# Nanobody substitutions at the KhpA interface

The target is the bacterial RNA-binding protein KhpA.

Target sequence: MNELRELIEYIVKALVDNPEKVEVKEIAGEKSIIYELKVGEGDLGKVIGKEGRTAKAVRTIITAAAMKQGKRTVLEILE

Starting nanobody, numbered sequentially along the chain: QVQLQESGGGSVQAGGSLRLSCVASGSKLKFYIMDWYRQAPGKQRELVAGIDYNGYTIYGDFVKGRFTISRDNAKNTVYLQMDSLKPEDTAVYYCAAVGRINGTTLEEYWGHGTQVTVSS

Every structure and binding outcome here is predicted rather than measured.

## CDR1 and CDR2 against the sheet and helix

Y32H ranks higher than the starting design and becomes the template, the design that further substitutions are made on and compared with. In CDR1, the tyrosine has no consistent partner, whereas histidine rests against target I34 and hydrogen-bonds to target E76. Binder K30 also gains a salt bridge to E76, while binder I33 and R100 lose contact with I34. The smaller ring may simply fit this part of the sheet more easily.

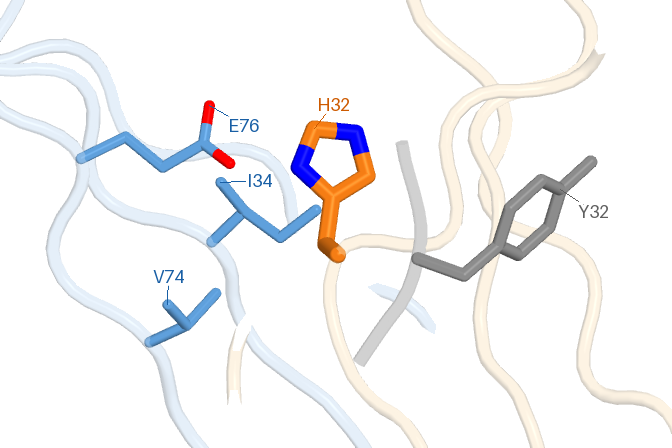
Y32H near target I34, V74 and E76, with the old binder laid onto the new pose, the old side chain gray, the new one orange and target residues blue. In every panel, a dashed line is a polar contact in that particular model; the text follows the consensus of the predictions, so the two can differ.

Y56A, in CDR2, ranks lower than the template. Tyrosine lies along target K56 and R59 and hydrogen-bonds to T60 on the helix, and alanine keeps none of this. New contacts from binder I33 to target T73 and from binder L47 to target M67 apparently do not make up the loss.

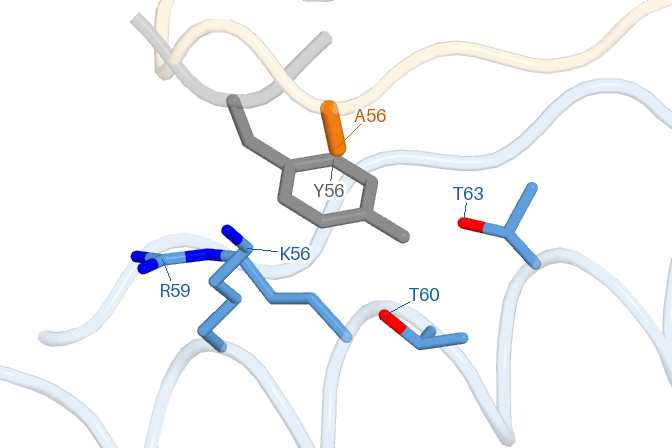
Y56A beside target K56, R59, T60 and T63.

## The strand contacts and the area around target R72

The double substitution D52G/L106F ranks much lower. In the template, binder D52 sits against target V74, and L106 in CDR3 covers target I27, A28, G29 and I34. The variant cannot be placed reliably on the target, so there are no new contacts to inspect, and either substitution could be responsible.

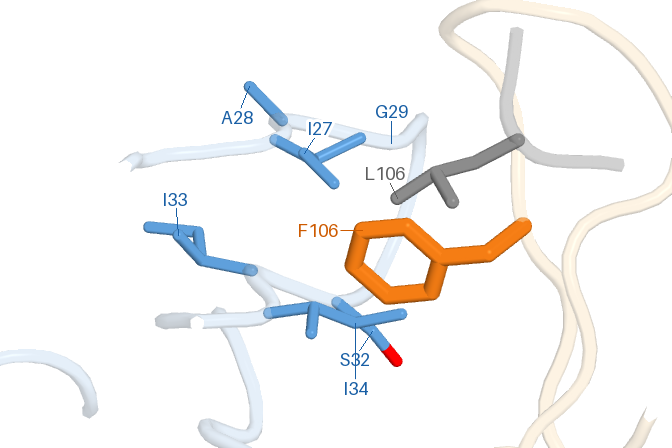
L106F with target I27, A28, G29, S32, I33 and I34.

D35G/G103L also ranks far below the template. Glycine removes the carboxylate that forms a salt bridge with target R72, while leucine adds bulk at a CDR3 position that only grazes target I27. No dependable binding arrangement emerges. Losing the charge pair is a plausible cause, but so is replacing a flexible loop glycine.

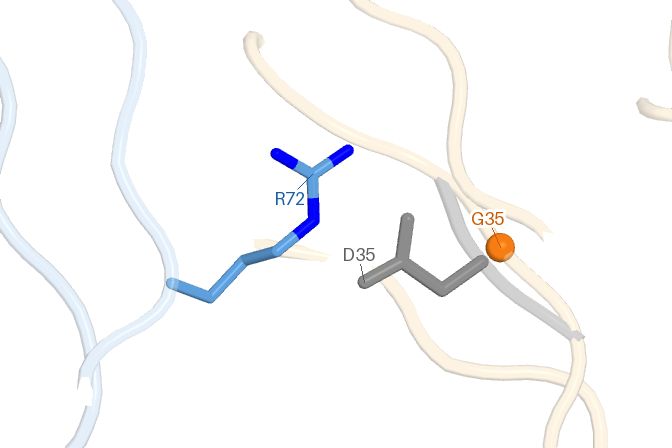
D35G and target R72, with the variant laid onto the earlier design's pose.

With G50P, the design ranks much lower. Binder G50, at the start of CDR2, makes only glancing contact with target R72, yet the proline variant has no clear placement. Proline restricts the backbone and removes an amide hydrogen, which could disturb the nanobody's own strand.

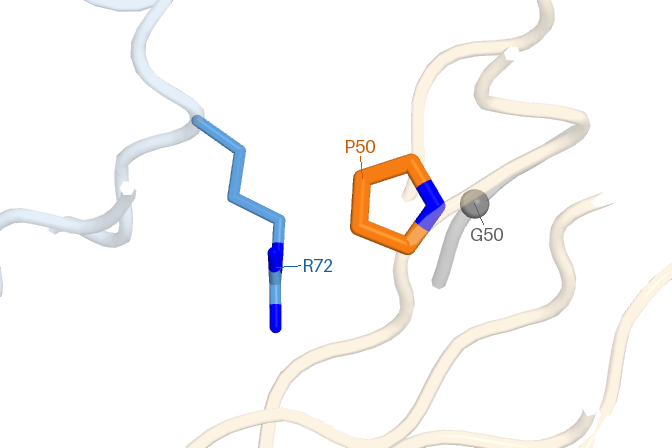
G50P next to target R72.

Tyrosine at the same position, G50Y, likewise ranks far lower. Again the modelled complex is too uncertain to read contacts from. Since two very different replacements fare alike, the site probably needs glycine's small size or backbone freedom.

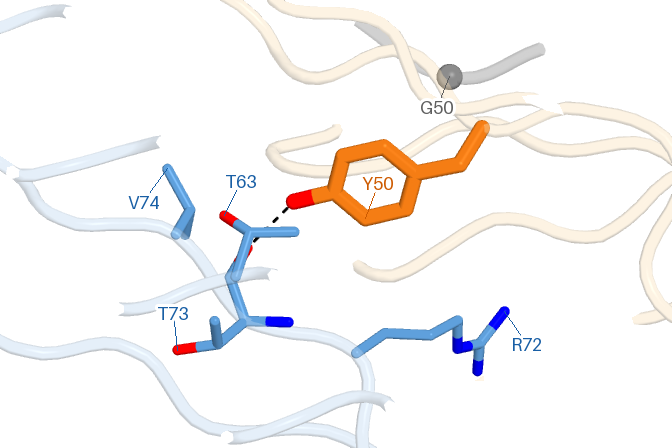
G50Y among target T63, R72, T73 and V74.

## The helix face and the edges of the sheet

Y56L/T104D ranks higher, and both substitutions go into the template. Leucine gives up the contact with target K56 and the hydrogen bond to T60, but lies against R59, T60 and T63 along the helix. In CDR3, a threonine that skims target I27 becomes an aspartate salt-bridged to target K25. Binder N54 also meets target R59, and binder I58 trades target T63 for M67. Both the aliphatic packing and the new charge pair make chemical sense, but their contributions cannot be separated.

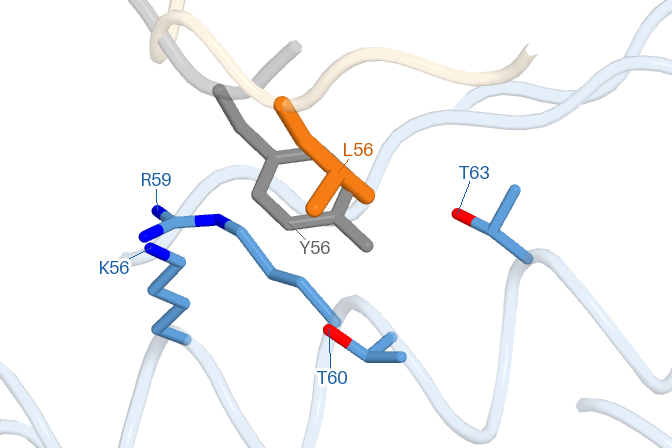
Y56L alongside target K56, R59, T60 and T63.

H32A ranks about level with the template, which keeps histidine. Here H32 contacts target I34, V74 and E76. Alanine only brushes the first two, and the salt bridge from binder K30 to E76 disappears. Those contacts therefore look dispensable, and the earlier gain from Y32H may owe more to removing tyrosine than to adding histidine.

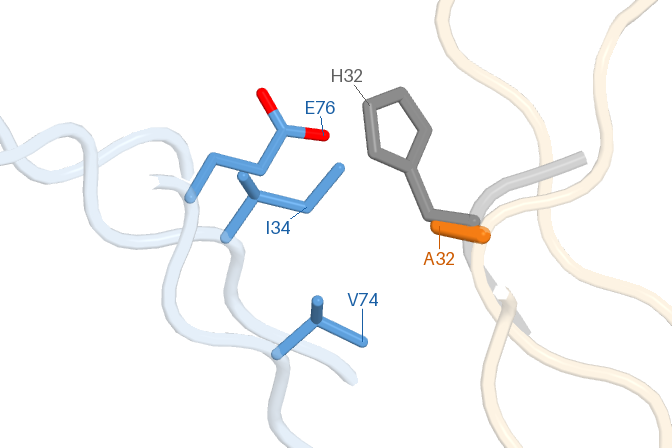
H32A facing target I34, V74 and E76.

## The target's hairpin and the face of its sheet

On its own, L106F ranks much lower. Leucine fits against target I27, A28, G29, S32 and I34, where two strands join through a short loop. Phenylalanine retains only I27 and I34, suggesting that the rigid ring cannot settle near the turn. Elsewhere, binder R100 gains a salt bridge to target E76 as H32 loses touch with it, and binder E108 meets target E30. L106F could thus have been enough to sink the earlier double variant, although that does not clear D52G.

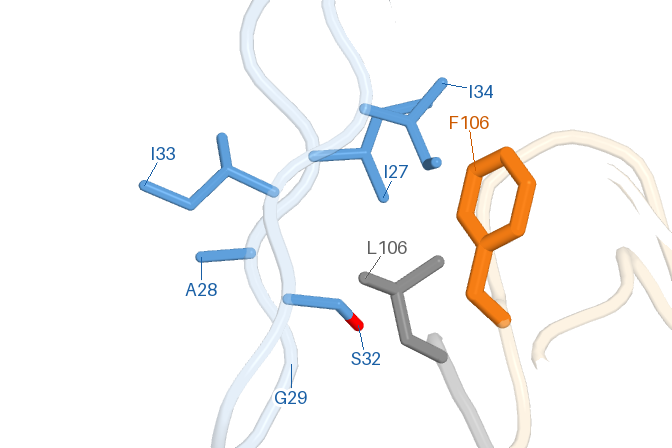
L106F against target I27, A28, G29, S32, I33 and I34.

D52V drops far lower in rank as well. Both side chains touch target V74. Binder L56 loses target T63, while the same R100 and E108 contacts appear as with L106F. These small shifts do not explain so large a fall; aspartate may help hold the shape of CDR2.

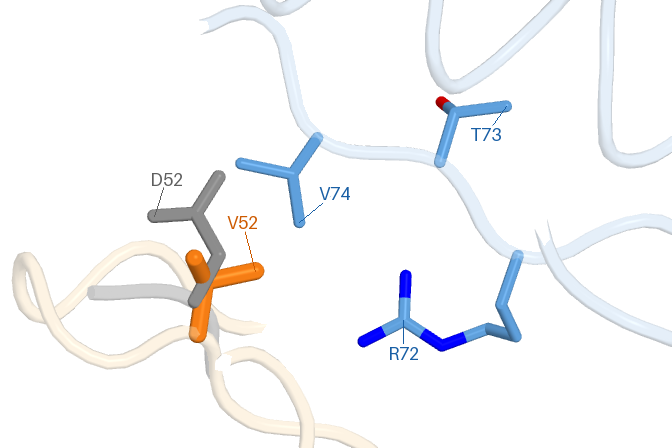
D52V near target R72, T73 and V74.

Swapping in tryptophan with R100W gives a much lower rank. This CDR3 arginine lies against target I27 and forms a salt bridge with target E36, despite the like charge of nearby K25. Tryptophan finds no lasting contact, though binder E108 adds contacts with target G29 and E30. The loss of a polar partner for E36, the bulk of the ring, or both may be to blame.

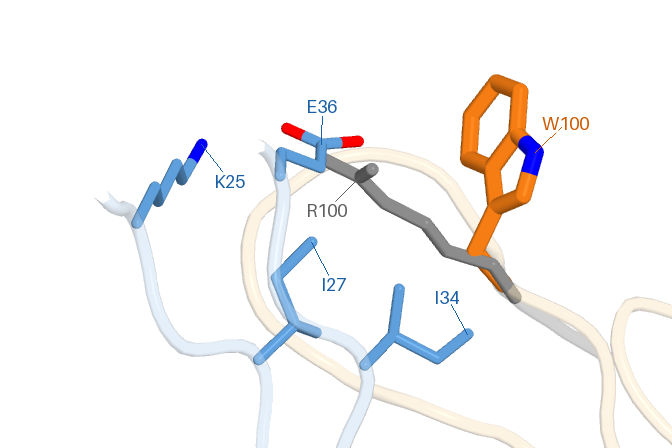
R100W with target K25, I27, I34 and E36.

L106V ranks higher and is carried forward. Valine keeps target I27, A28, G29 and I34, giving up only S32, and binder E108 comes to rest against target E30. That E108 contact also appears in much lower-ranking variants, so it is unlikely to explain the gain. More plausibly, a compact hydrophobic side chain suits the hairpin, matching the order of valine over leucine over phenylalanine.

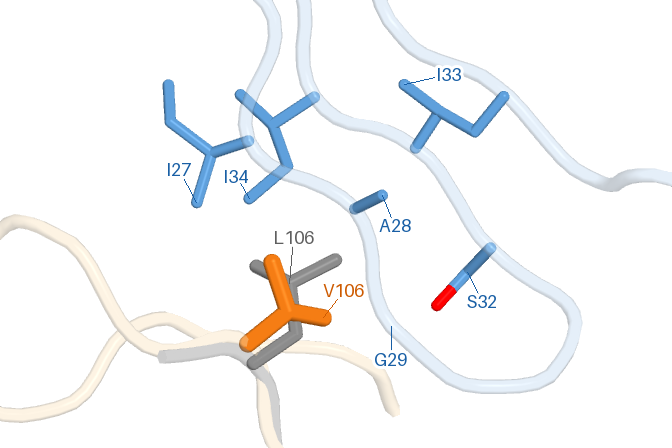
L106V beside target I27, A28, G29, S32, I33 and I34.

## The central strand and the surrounding charges

I33A/I58Y ranks far below the new template. Binder I33 spans target R72, T73 and V74, whereas alanine reaches only R72. Binder I58 bridges target M67 and R72, whereas tyrosine meets T63 instead. Binder D35 also loses its packing with R72, D52 its contact with V74, and K30 its salt bridge to E76. The fit along this strand seems to loosen, though neither substitution can be singled out.

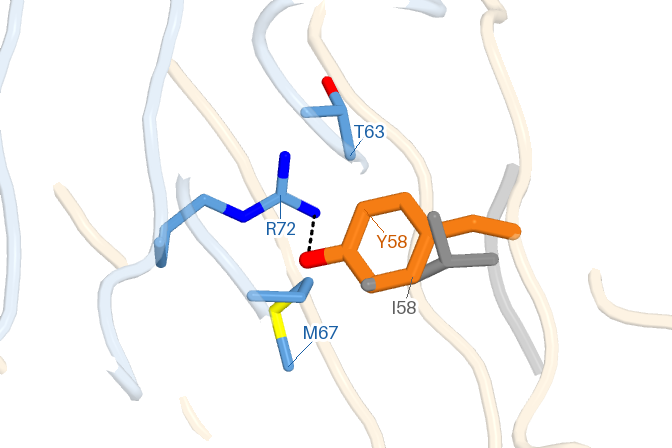
I58Y among target T63, M67 and R72.

T105E leaves the rank essentially unchanged and is not adopted. Threonine and glutamate both make only marginal contact with target I27, and the added charge in CDR3 finds no partner.

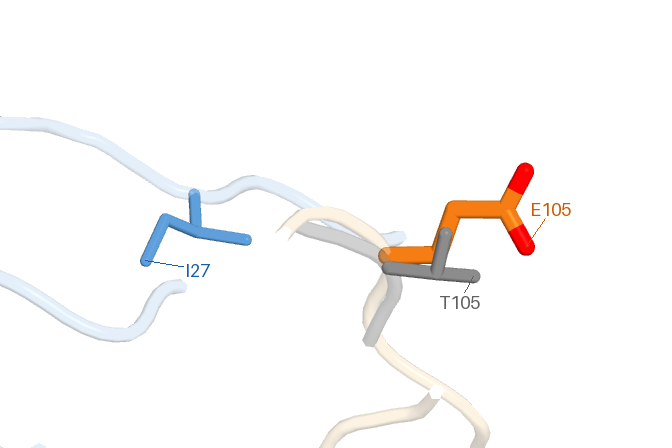
T105E next to target I27.

N54F/I58V ranks about the same, so the template stands. Phenylalanine loses asparagine's hydrogen bond to target R59, but stays against that residue and reaches target V74. Valine keeps target R72 and releases M67, which binder L47 picks up. Each substitution may be harmless, or their effects may cancel.

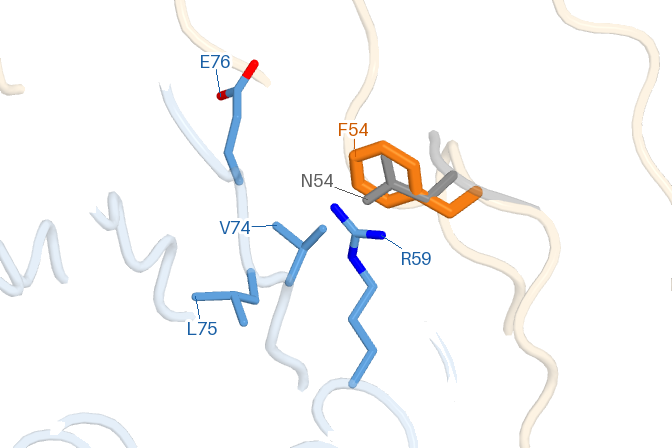
N54F with target R59, V74, L75 and E76.

R100Q roughly ties with the template, and arginine stays. Glutamine keeps the contact with target I34, drops I27 and replaces the salt bridge to E36 with a hydrogen bond. The like charge near target K25 is gone, and the backbone of binder G103 hydrogen-bonds to that lysine, while binder L56 loses target T60. A positive charge appears unnecessary at position 100.

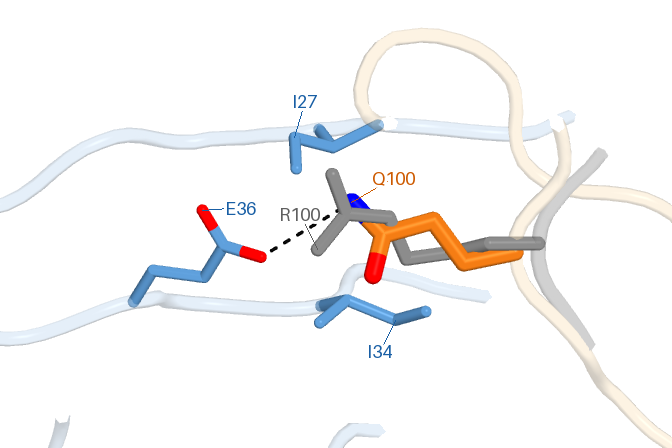
R100Q facing target I27, I34 and E36.

For I33Q/N54D, the rank is much lower. One substitution puts a polar amide where isoleucine covers target R72, T73 and V74; the other puts an acid where asparagine hydrogen-bonds to target R59. The prediction settles on no trustworthy complex. Both variants that replace binder I33 fall steeply, which points toward that residue, but neither tests it alone.

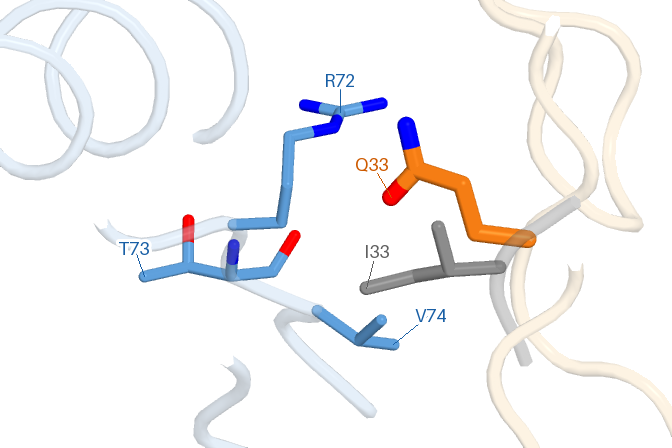
I33Q beside target R72, T73 and V74.

N54K ranks lower. Lysine still touches target R59, but loses the hydrogen bond and brings a positive charge alongside the arginine. Binder L56 loses target T60, while binder Y53 gains target V74 and E76, and R100 pairs with E76. Since phenylalanine also forfeits the hydrogen bond, in a double variant that holds its rank, charge repulsion is the likelier explanation.

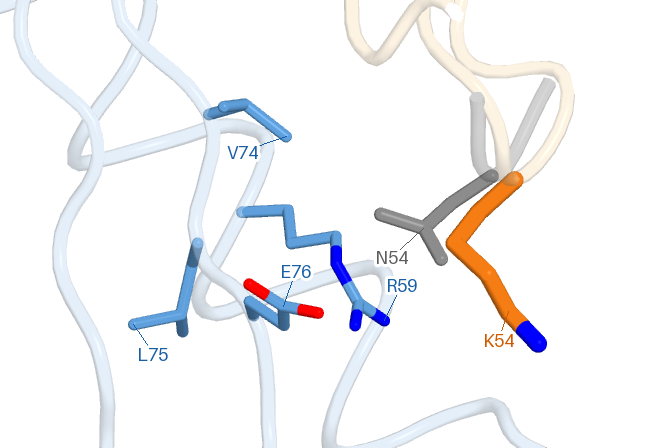
N54K near target R59, V74, L75 and E76.

R100K ranks on a par with the template and is not kept. Lysine loses target I27 but retains I34 and the salt bridge to E36, adding another to target E76. Arginine, glutamine and lysine all offer E36 a polar group on a flexible chain, which may be what separates them from tryptophan.

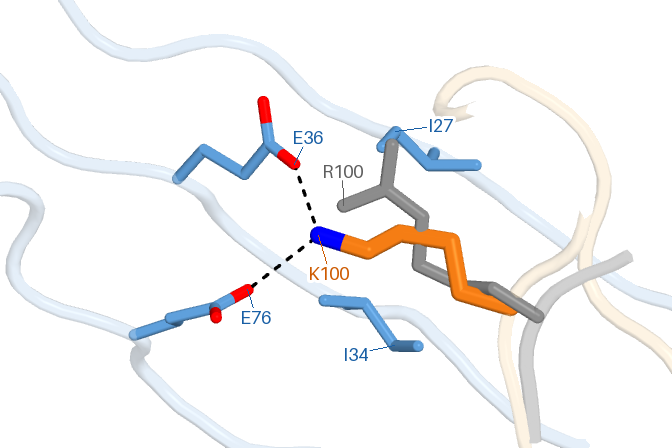
R100K with target I27, I34, E36 and E76.

## The interface as a whole

The best design overall carries Y32H/Y56L/T104D/L106V. It ranks far higher than the start, and its interface is predicted with moderate confidence.

Final sequence: QVQLQESGGGSVQAGGSLRLSCVASGSKLKFHIMDWYRQAPGKQRELVAGIDYNGLTIYGDFVKGRFTISRDNAKNTVYLQMDSLKPEDTAVYYCAAVGRINGDTVEEYWGHGTQVTVSS

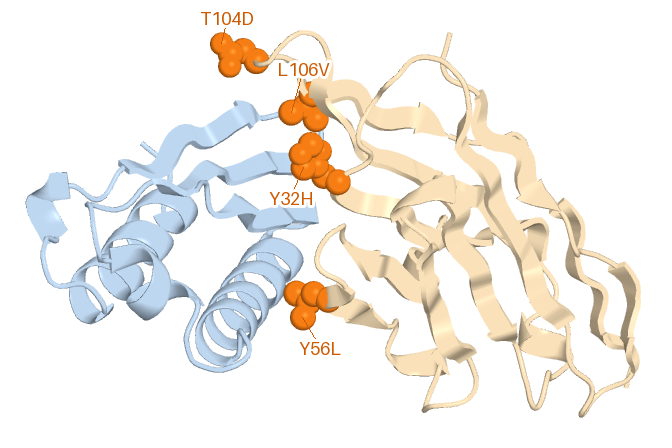
The final complex, with KhpA pale blue, the nanobody pale orange and the side chains changed by Y32H/Y56L/T104D/L106V as orange spheres.

The predictions favor a binder that meets KhpA with modestly sized aliphatic side chains: V106 at the hairpin, L56 along the helix, I33 across target R72 to V74, and I58 between target M67 and R72. The evidence is cleanest at position 106, since support for the other three choices comes from double variants.

Around these, they favor polar partners for the target's charges. Binder position 100 suits a flexible side chain that can bond to target E36, whether arginine, lysine or glutamine. Binder D35 and D104 pair with target R72 and K25, although neither is tested alone. Binder G50 and D52 are worth preserving despite their sparse contacts, while position 32 accepts histidine or alanine and position 105 threonine or glutamate.

For predicted binding, the things to avoid in the binder are bulky aromatics at 50, 100 and 106, proline at 50, valine at 52, trimming 56 to alanine, and a positive charge at 54 beside target R59.